Researcher: Which two sequences are we discussing?

Modeller: The target is a HigA family addiction module antidote protein from Pseudomonadota, the antitoxin half of a toxin-antitoxin pair: MRTLGYVTPGDVLREEFLEPLAISGRQLARDIGVAPNRISQLLKGERSVTAETALLLAKRFETSPEFWLNLQNSHDLEKARDKLSASGLSFPEWGPHSSVL
The binder is a nanobody, and its starting sequence is: EVQLVESGGGLVQAGDSLRLSCTASGRTSSLNPMAWFRQAPGKEREFVSVIFRRVNMSDYADSVRGRFSISADSAKNTVYLQMNSLKPEDTAVYYCAVRPLGRGPRLFLDSAYGHWGQGTQVTVSS
Numbering runs sequentially along each chain as shown. Nobody has measured binding here; the structures and the effects of every change are computer predictions.

Researcher: What does the site look like?

Modeller: It mixes greasy and charged surface. Target helices supply Glu15, Glu16, Phe17, Pro20, Leu21, Arg60, Phe61, Phe67, Asn70, Leu71 and Ser74; loops add Arg2, Val7, Glu62, Thr63 and Ser64. In the starting model, the binder's CDR2 lays Phe52 and Met57 against target Phe67, while Arg54 forms a salt bridge with Glu15 and Asp59 hydrogen-bonds to Ser64. From CDR3, Arg99 reaches the backbone of Glu16, Leu107 packs on Phe17, and Arg106 and Phe108 sit by Glu62.

Researcher: Take L109R first. Leu109, in CDR3, only grazes target Glu62. What does arginine do there?

Modeller: This variant is predicted to bind more tightly, so it becomes the best design so far. Arg109 packs on Glu62 and forms a salt bridge with it. The likely reason is charge: arginine suits an acidic neighbour that leucine cannot pair with.

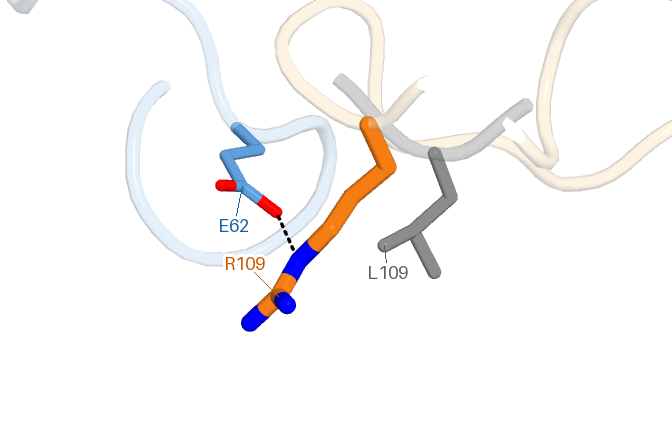
L109R beside target Glu62, with the old side chain in gray, the new one in orange and the target residue in blue. The close-ups each come from a single predicted structure, whose polar contacts are dashed; the discussion ignores those that don't recur across predictions.

Researcher: Next is R106D, also in CDR3. Arg106 now packs on target Phe61 and Glu62. What if its charge is reversed?

Modeller: The variant is predicted to bind far more weakly, and the model no longer places the binder with confidence. The substitution is dropped. Aspartate probably suffers from putting a negative charge near Glu62.

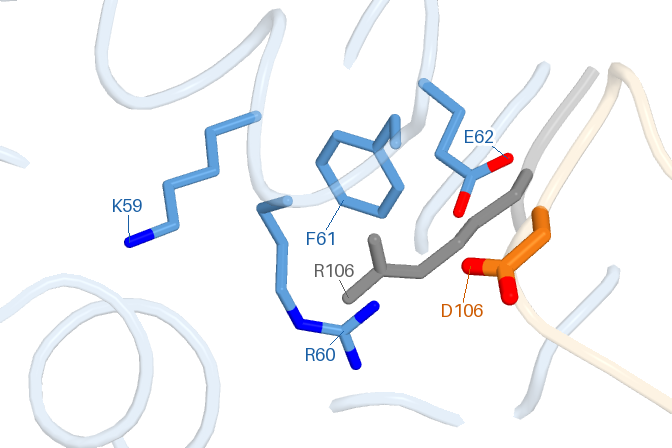
R106D, drawn with target residues Lys59, Arg60, Phe61 and Glu62.

Researcher: Now F108Y, which adds a hydroxyl to an aromatic ring. Phe108 packs on target Glu62 and Thr63, and its backbone hydrogen-bonds with that of Glu62. Does the ring gain from a polar tip?

Modeller: Much weaker binding is predicted, so Phe108 stays. Tyr108 keeps the packing and its side chain hydrogen-bonds to the backbone of Ser64, while Arg106 gains a salt bridge with Glu62. However, the backbone pairing with Glu62 disappears. That loss may contribute, but the contacts don't really account for so large a drop.

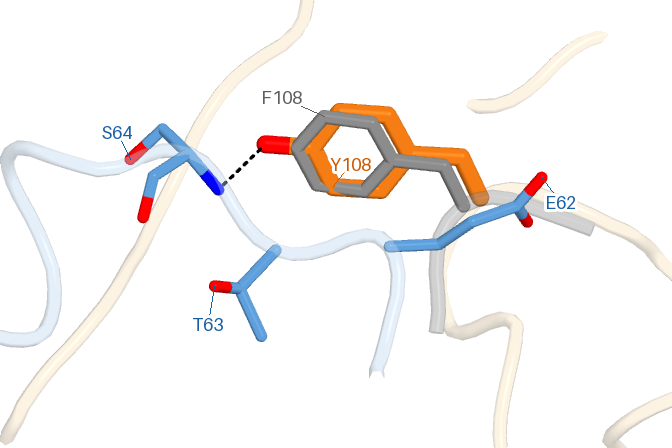
F108Y, drawn with target residues Glu62, Thr63 and Ser64.

Researcher: What about R109K? Arg109 packs on target Glu62 and holds a salt bridge with it, and lysine carries the same charge.

Modeller: The variant is predicted to bind more weakly, and Arg109 is kept. Lys109 only skims Glu62 and makes no salt bridge, although Arg106 picks one up. Equal charge is apparently not enough; arginine's larger, flatter charged group seems to suit this spot better.

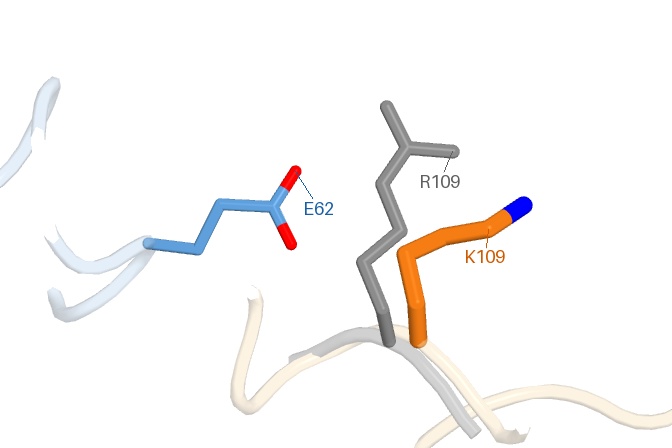
R109K, drawn with target residue Glu62.

Researcher: Here is a triple: F52Y + S58V + F108S. In CDR2, Phe52 packs on target Glu16, Phe17 and Phe67, and Ser58 lightly touches Phe67. In CDR3, Phe108 has its packing on Glu62 and Thr63 plus the backbone pairing with Glu62.

Modeller: Predicted binding is far weaker, with no reliable placement of the binder, so all three are rejected. Losing the aromatic ring at 108 could hurt, but the trio cannot be separated.

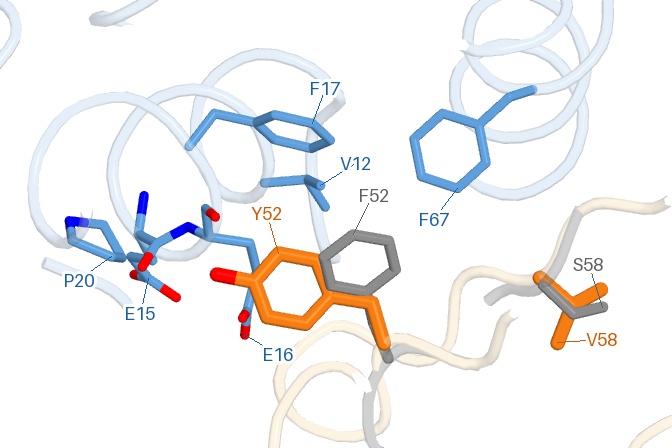
F52Y and S58V laid onto the earlier design's pose, with target residues Val12, Glu15, Glu16, Phe17, Pro20 and Phe67.

Researcher: Another triple: M57I + S58G + R106Y. Met57 packs on target Phe67, Asn70 and Leu71; Ser58 lightly touches Phe67; Arg106 packs on Phe61 and Glu62.

Modeller: Together they are predicted to bind more tightly, and this variant is the new best design so far. Ile57 keeps its contacts and adds Ser74, while Gly58 still only brushes Phe67. Tyr106 packs on Leu21, Phe61 and Glu62 and hydrogen-bonds to Arg60. Arg99 also gains a salt bridge with Glu16, though Arg54 loses its own with that residue. Tyrosine plausibly suits a spot that is both greasy and polar, but the gain belongs to the set.

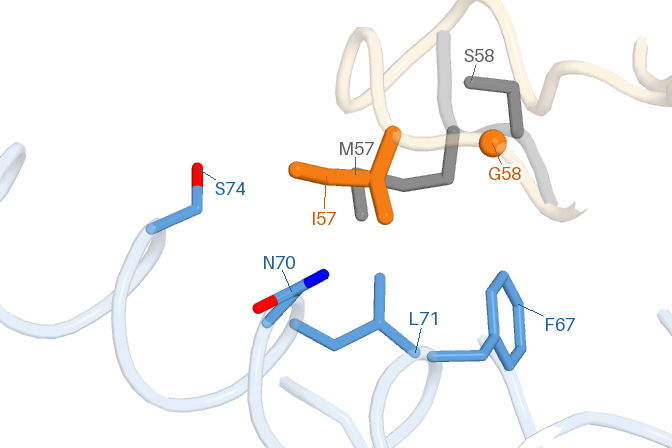
M57I and S58G, drawn with target residues Phe67, Asn70, Leu71 and Ser74.

Researcher: And V55I + R103M + P105E? Val55, in CDR2, packs on target Val7 and Leu71. In CDR3, Arg103 barely meets Pro20 and Pro105 barely meets Leu21.

Modeller: Predicted binding is essentially unchanged, so the substitutions are not adopted. Ile55 packs on the same two residues, Met103 still grazes Pro20, and Glu105 touches Pro20 and Leu21 lightly. Isoleucine is much like valine, which fits the flat result. Elsewhere, Arg109 loses its salt bridge with Glu62, with no visible penalty overall.

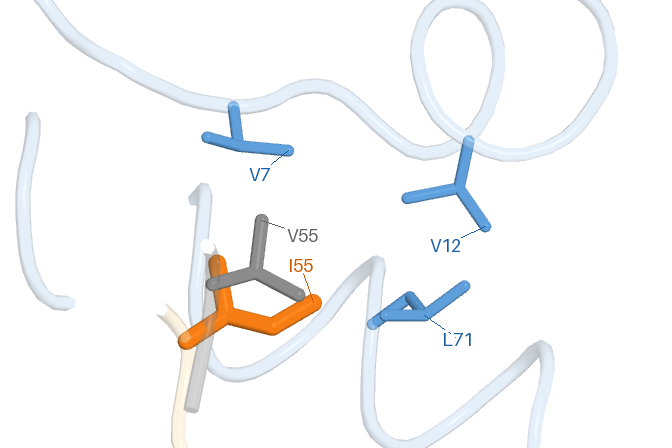
V55I, drawn with target residues Val7, Val12 and Leu71.

Researcher: Now V55N + G102Y + F108Q. Val55 packs on target Val7 and Leu71, Gly102 lightly touches Pro20, and Phe108, in the current model, only touches Glu62.

Modeller: This variant is predicted to bind more weakly, and the previous design stands. Tyr102 does gain packing on Pro20, but Asn55 keeps Val7 and loses Leu71, and Gln108 makes only faint contacts with Glu62, Thr63 and Ser64. Polar asparagine is probably a poor match for greasy Leu71, though the blame may be shared.

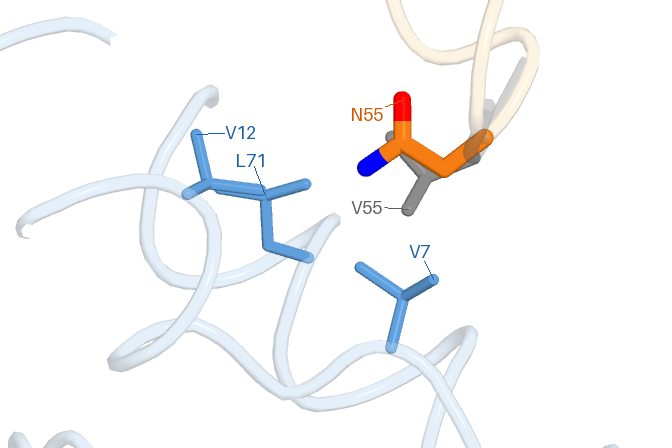
V55N, drawn with target residues Val7, Val12 and Leu71.

Researcher: R54L is a single substitution in CDR2. Arg54 packs on target Val7, with acidic Glu15 nearby. Would a purely greasy residue do better?

Modeller: No, weaker binding is predicted, and Arg54 remains. Leu54 still packs on Val7, and Phe52 even gains Val12. What goes missing is the positive charge near Glu15, which may be the cost.

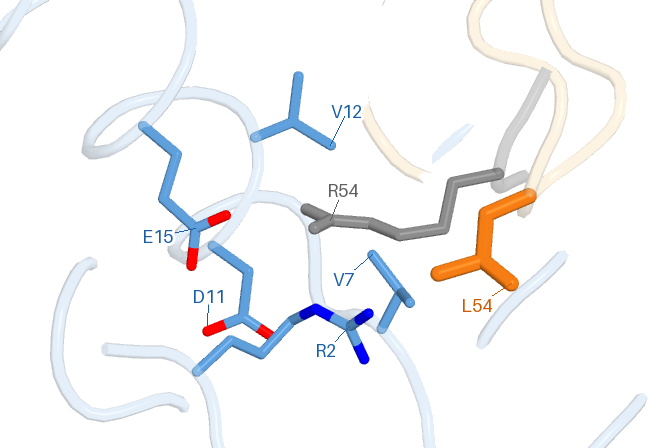
R54L, drawn with target residues Arg2, Val7, Asp11, Val12 and Glu15.

Researcher: And G58N? Gly58 barely touches target Phe67.

Modeller: The variant is predicted to bind far more weakly, without a dependable pose, so glycine stays. So slight a contact does not explain the damage. Asparagine's extra bulk may be unwelcome in this part of CDR2.

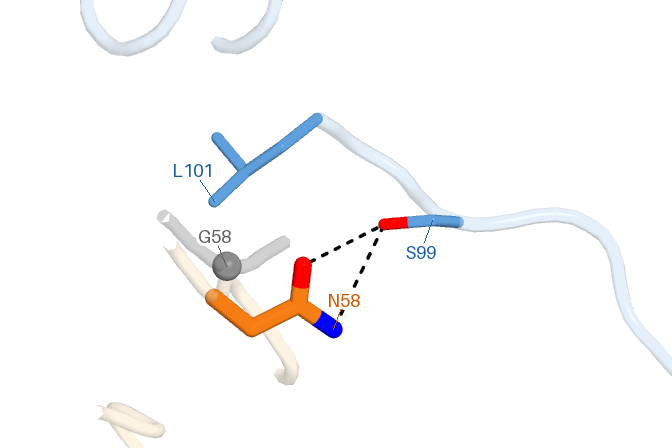
G58N, drawn with target residues Ser99 and Leu101.

Researcher: Consider D59L + R99Q + G104R. Asp59 packs on target Ser64 and Phe67 and hydrogen-bonds to Ser64, side chain and backbone. Arg99 packs on Pro20, forms a salt bridge with Glu16 and hydrogen-bonds to its backbone. Gly104 pairs backbone to backbone with Pro20.

Modeller: Predicted binding falls drastically, and the binder's placement becomes uncertain. None of the three is kept. Leucine cannot replace aspartate's hydrogen bonds, and glutamine lacks arginine's charge; either could matter, and the combination does not say which.

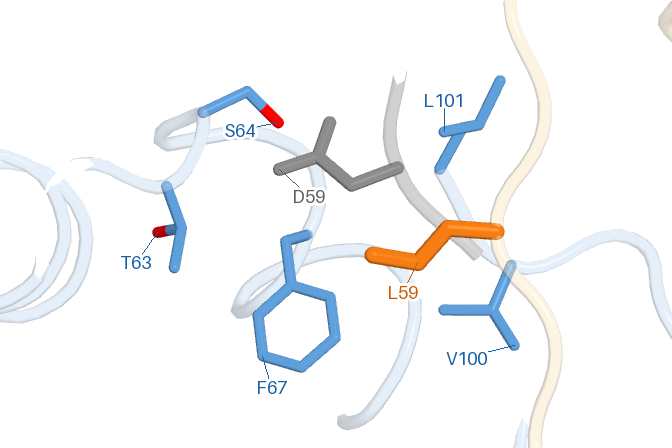
D59L, drawn with target residues Thr63, Ser64, Phe67, Val100 and Leu101.

Researcher: Then R99T alone, starting from those same Arg99 contacts with Glu16 and Pro20?

Modeller: It is predicted to bind more weakly, so Arg99 is retained. Thr99 has no lasting contact with the target, and Leu107 stops packing on Phe17. Threonine is short and uncharged, so it probably cannot replace the link to Glu16.

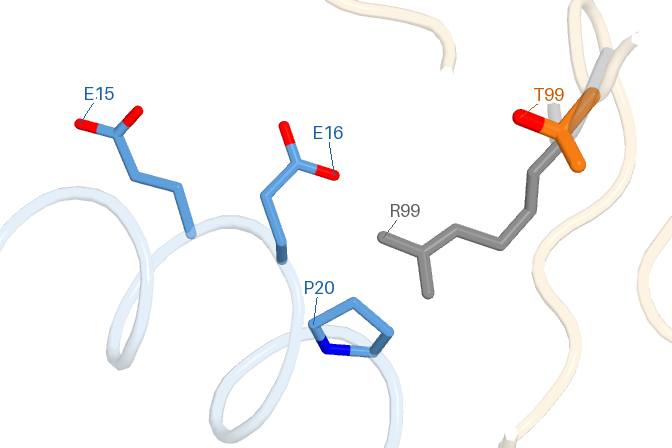
R99T, drawn with target residues Glu15, Glu16 and Pro20.

Researcher: What of P33Y + R54Y + I57S? Pro33, in CDR1, lightly touches target Glu16; Arg54 packs on Val7; Ile57 packs on Phe67, Asn70, Leu71 and Ser74.

Modeller: Far weaker binding is predicted, again with no trustworthy pose, and the best design so far is unchanged. Serine is small and polar where isoleucine fills a greasy patch, a likely contributor, but the three changes are not isolated.

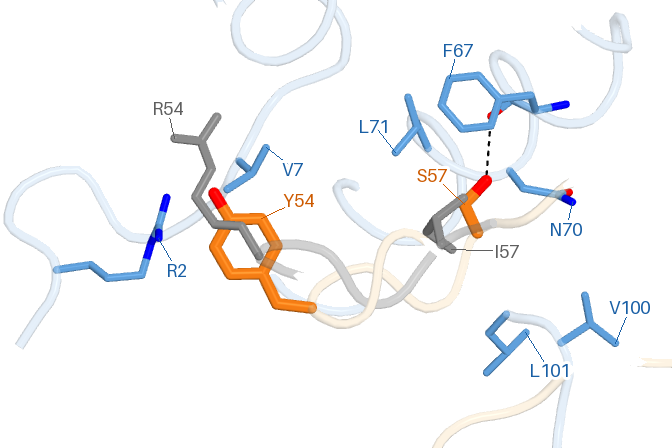
R54Y and I57S, drawn with target residues Arg2, Val7, Phe67, Asn70, Leu71, Val100 and Leu101.

Researcher: Back to position 108 with F108R. Phe108 is still only touching target Glu62.

Modeller: Here the variant is predicted to bind more tightly and takes over as the best design so far. Arg108's side chain hydrogen-bonds to the backbone of Glu62, although Leu107 loses its packing on Phe17. A long, polar, positive side chain seems to use this acidic edge better than a ring with little to pack on.

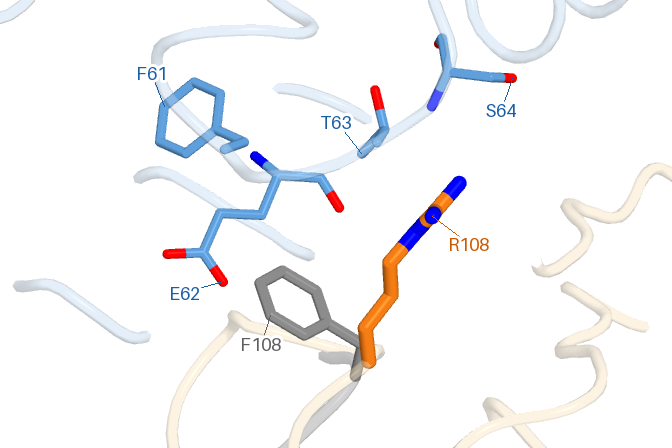
F108R, drawn with target residues Phe61, Glu62, Thr63 and Ser64.

Researcher: Does R103Q matter? Arg103 barely touches target Pro20.

Modeller: Hardly: predicted binding is about the same, and Arg103 is left in place. Gln103 grazes Pro20 just as lightly, so little contact is at stake.

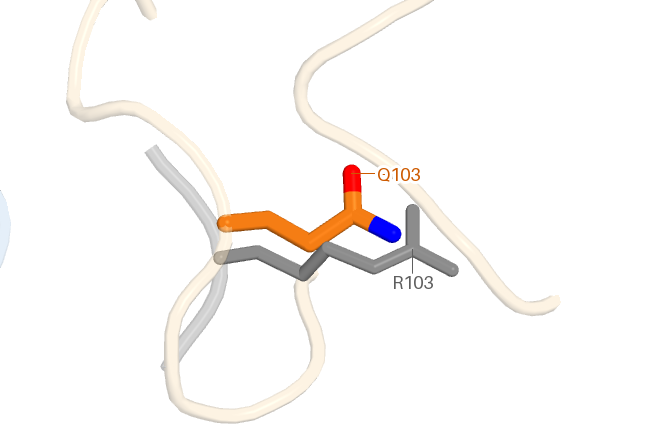
R103Q, with no target residue close enough to be drawn.

Researcher: Try V55K + D59E + L107M. Val55 packs on target Val7 and Leu71, Asp59 has its hydrogen bonds to Ser64 and packing on Ser64 and Phe67, and Leu107 touches Phe17 lightly.

Modeller: The variant is predicted to bind far more weakly, and it is set aside. Lys55 gains a salt bridge with Glu15 and Met107 packs on Phe17, yet the whole pose shifts. Glu59 loses its hydrogen bond to the Ser64 backbone, and Arg99 loses its own to Glu16's. Glutamate's extra length may fit Ser64 less well, but no single change can be blamed.

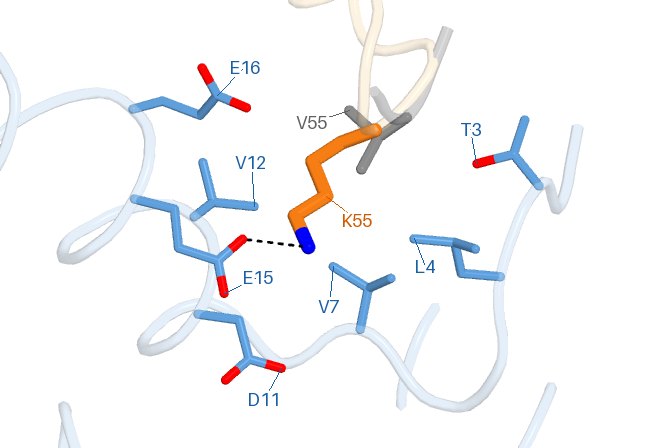
V55K, with the old binder laid onto the new pose and target residues Thr3, Leu4, Val7, Asp11, Val12, Glu15 and Glu16.

Researcher: Finally, Y106V. Tyr106 hydrogen-bonds to target Arg60 and packs on Phe61 and Glu62.

Modeller: Weaker binding is predicted, so tyrosine stays. Val106 packs only on Glu62; Leu107 regains Phe17, but Ile57 loses Ser74. Valine has neither the ring nor the polar group, which probably explains the loss.

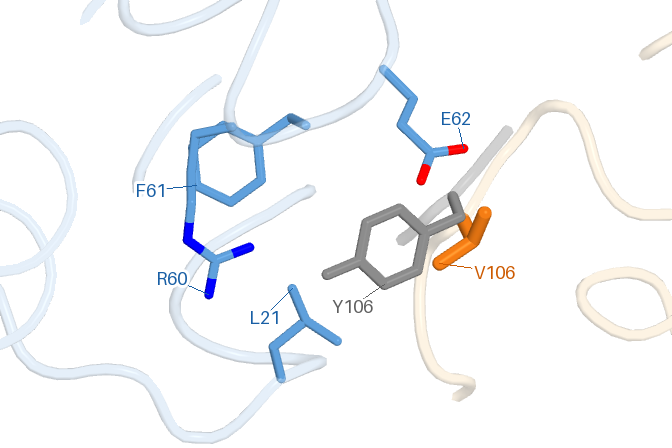
Y106V, drawn with target residues Leu21, Arg60, Phe61 and Glu62.

Researcher: Which design finishes best?

Modeller: The one carrying L109R, M57I + S58G + R106Y, and F108R. It is predicted to bind far more tightly than the start: EVQLVESGGGLVQAGDSLRLSCTASGRTSSLNPMAWFRQAPGKEREFVSVIFRRVNIGDYADSVRGRFSISADSAKNTVYLQMNSLKPEDTAVYYCAVRPLGRGPYLRRDSAYGHWGQGTQVTVSS

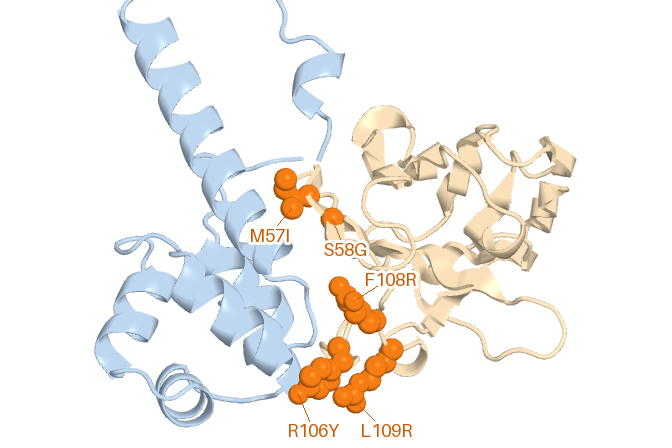
The whole final complex, with the target in pale blue, the binder in pale orange and the side chains that differ from the start as orange spheres.

Researcher: So what does this target want from a binder?

Modeller: The predictions favor a greasy CDR2 centre flanked by charge. Phe52 covers Phe17 and Phe67, and Ile57 covers Phe67 and Leu71; their replacements fail only in combinations, so their individual weight is unproven. At 55, a small greasy residue looks safe, while asparagine and lysine appear only in losing sets. Arg54 is worth keeping near Glu15. Asp59 holds Ser64, and both sets that alter it fare far worse. Position 58 favors something small: serine and glycine both appear in working designs, whereas asparagine fails alone.

In CDR3, arginine is favored at 99 for Glu16, and at 108 and 109 for Glu62. Lysine is a weaker substitute at 109. Tyrosine at 106 suits Arg60 and Phe61 better than valine does, and aspartate near Glu62 is best avoided. Position 103 is tolerant, so effort is better spent elsewhere.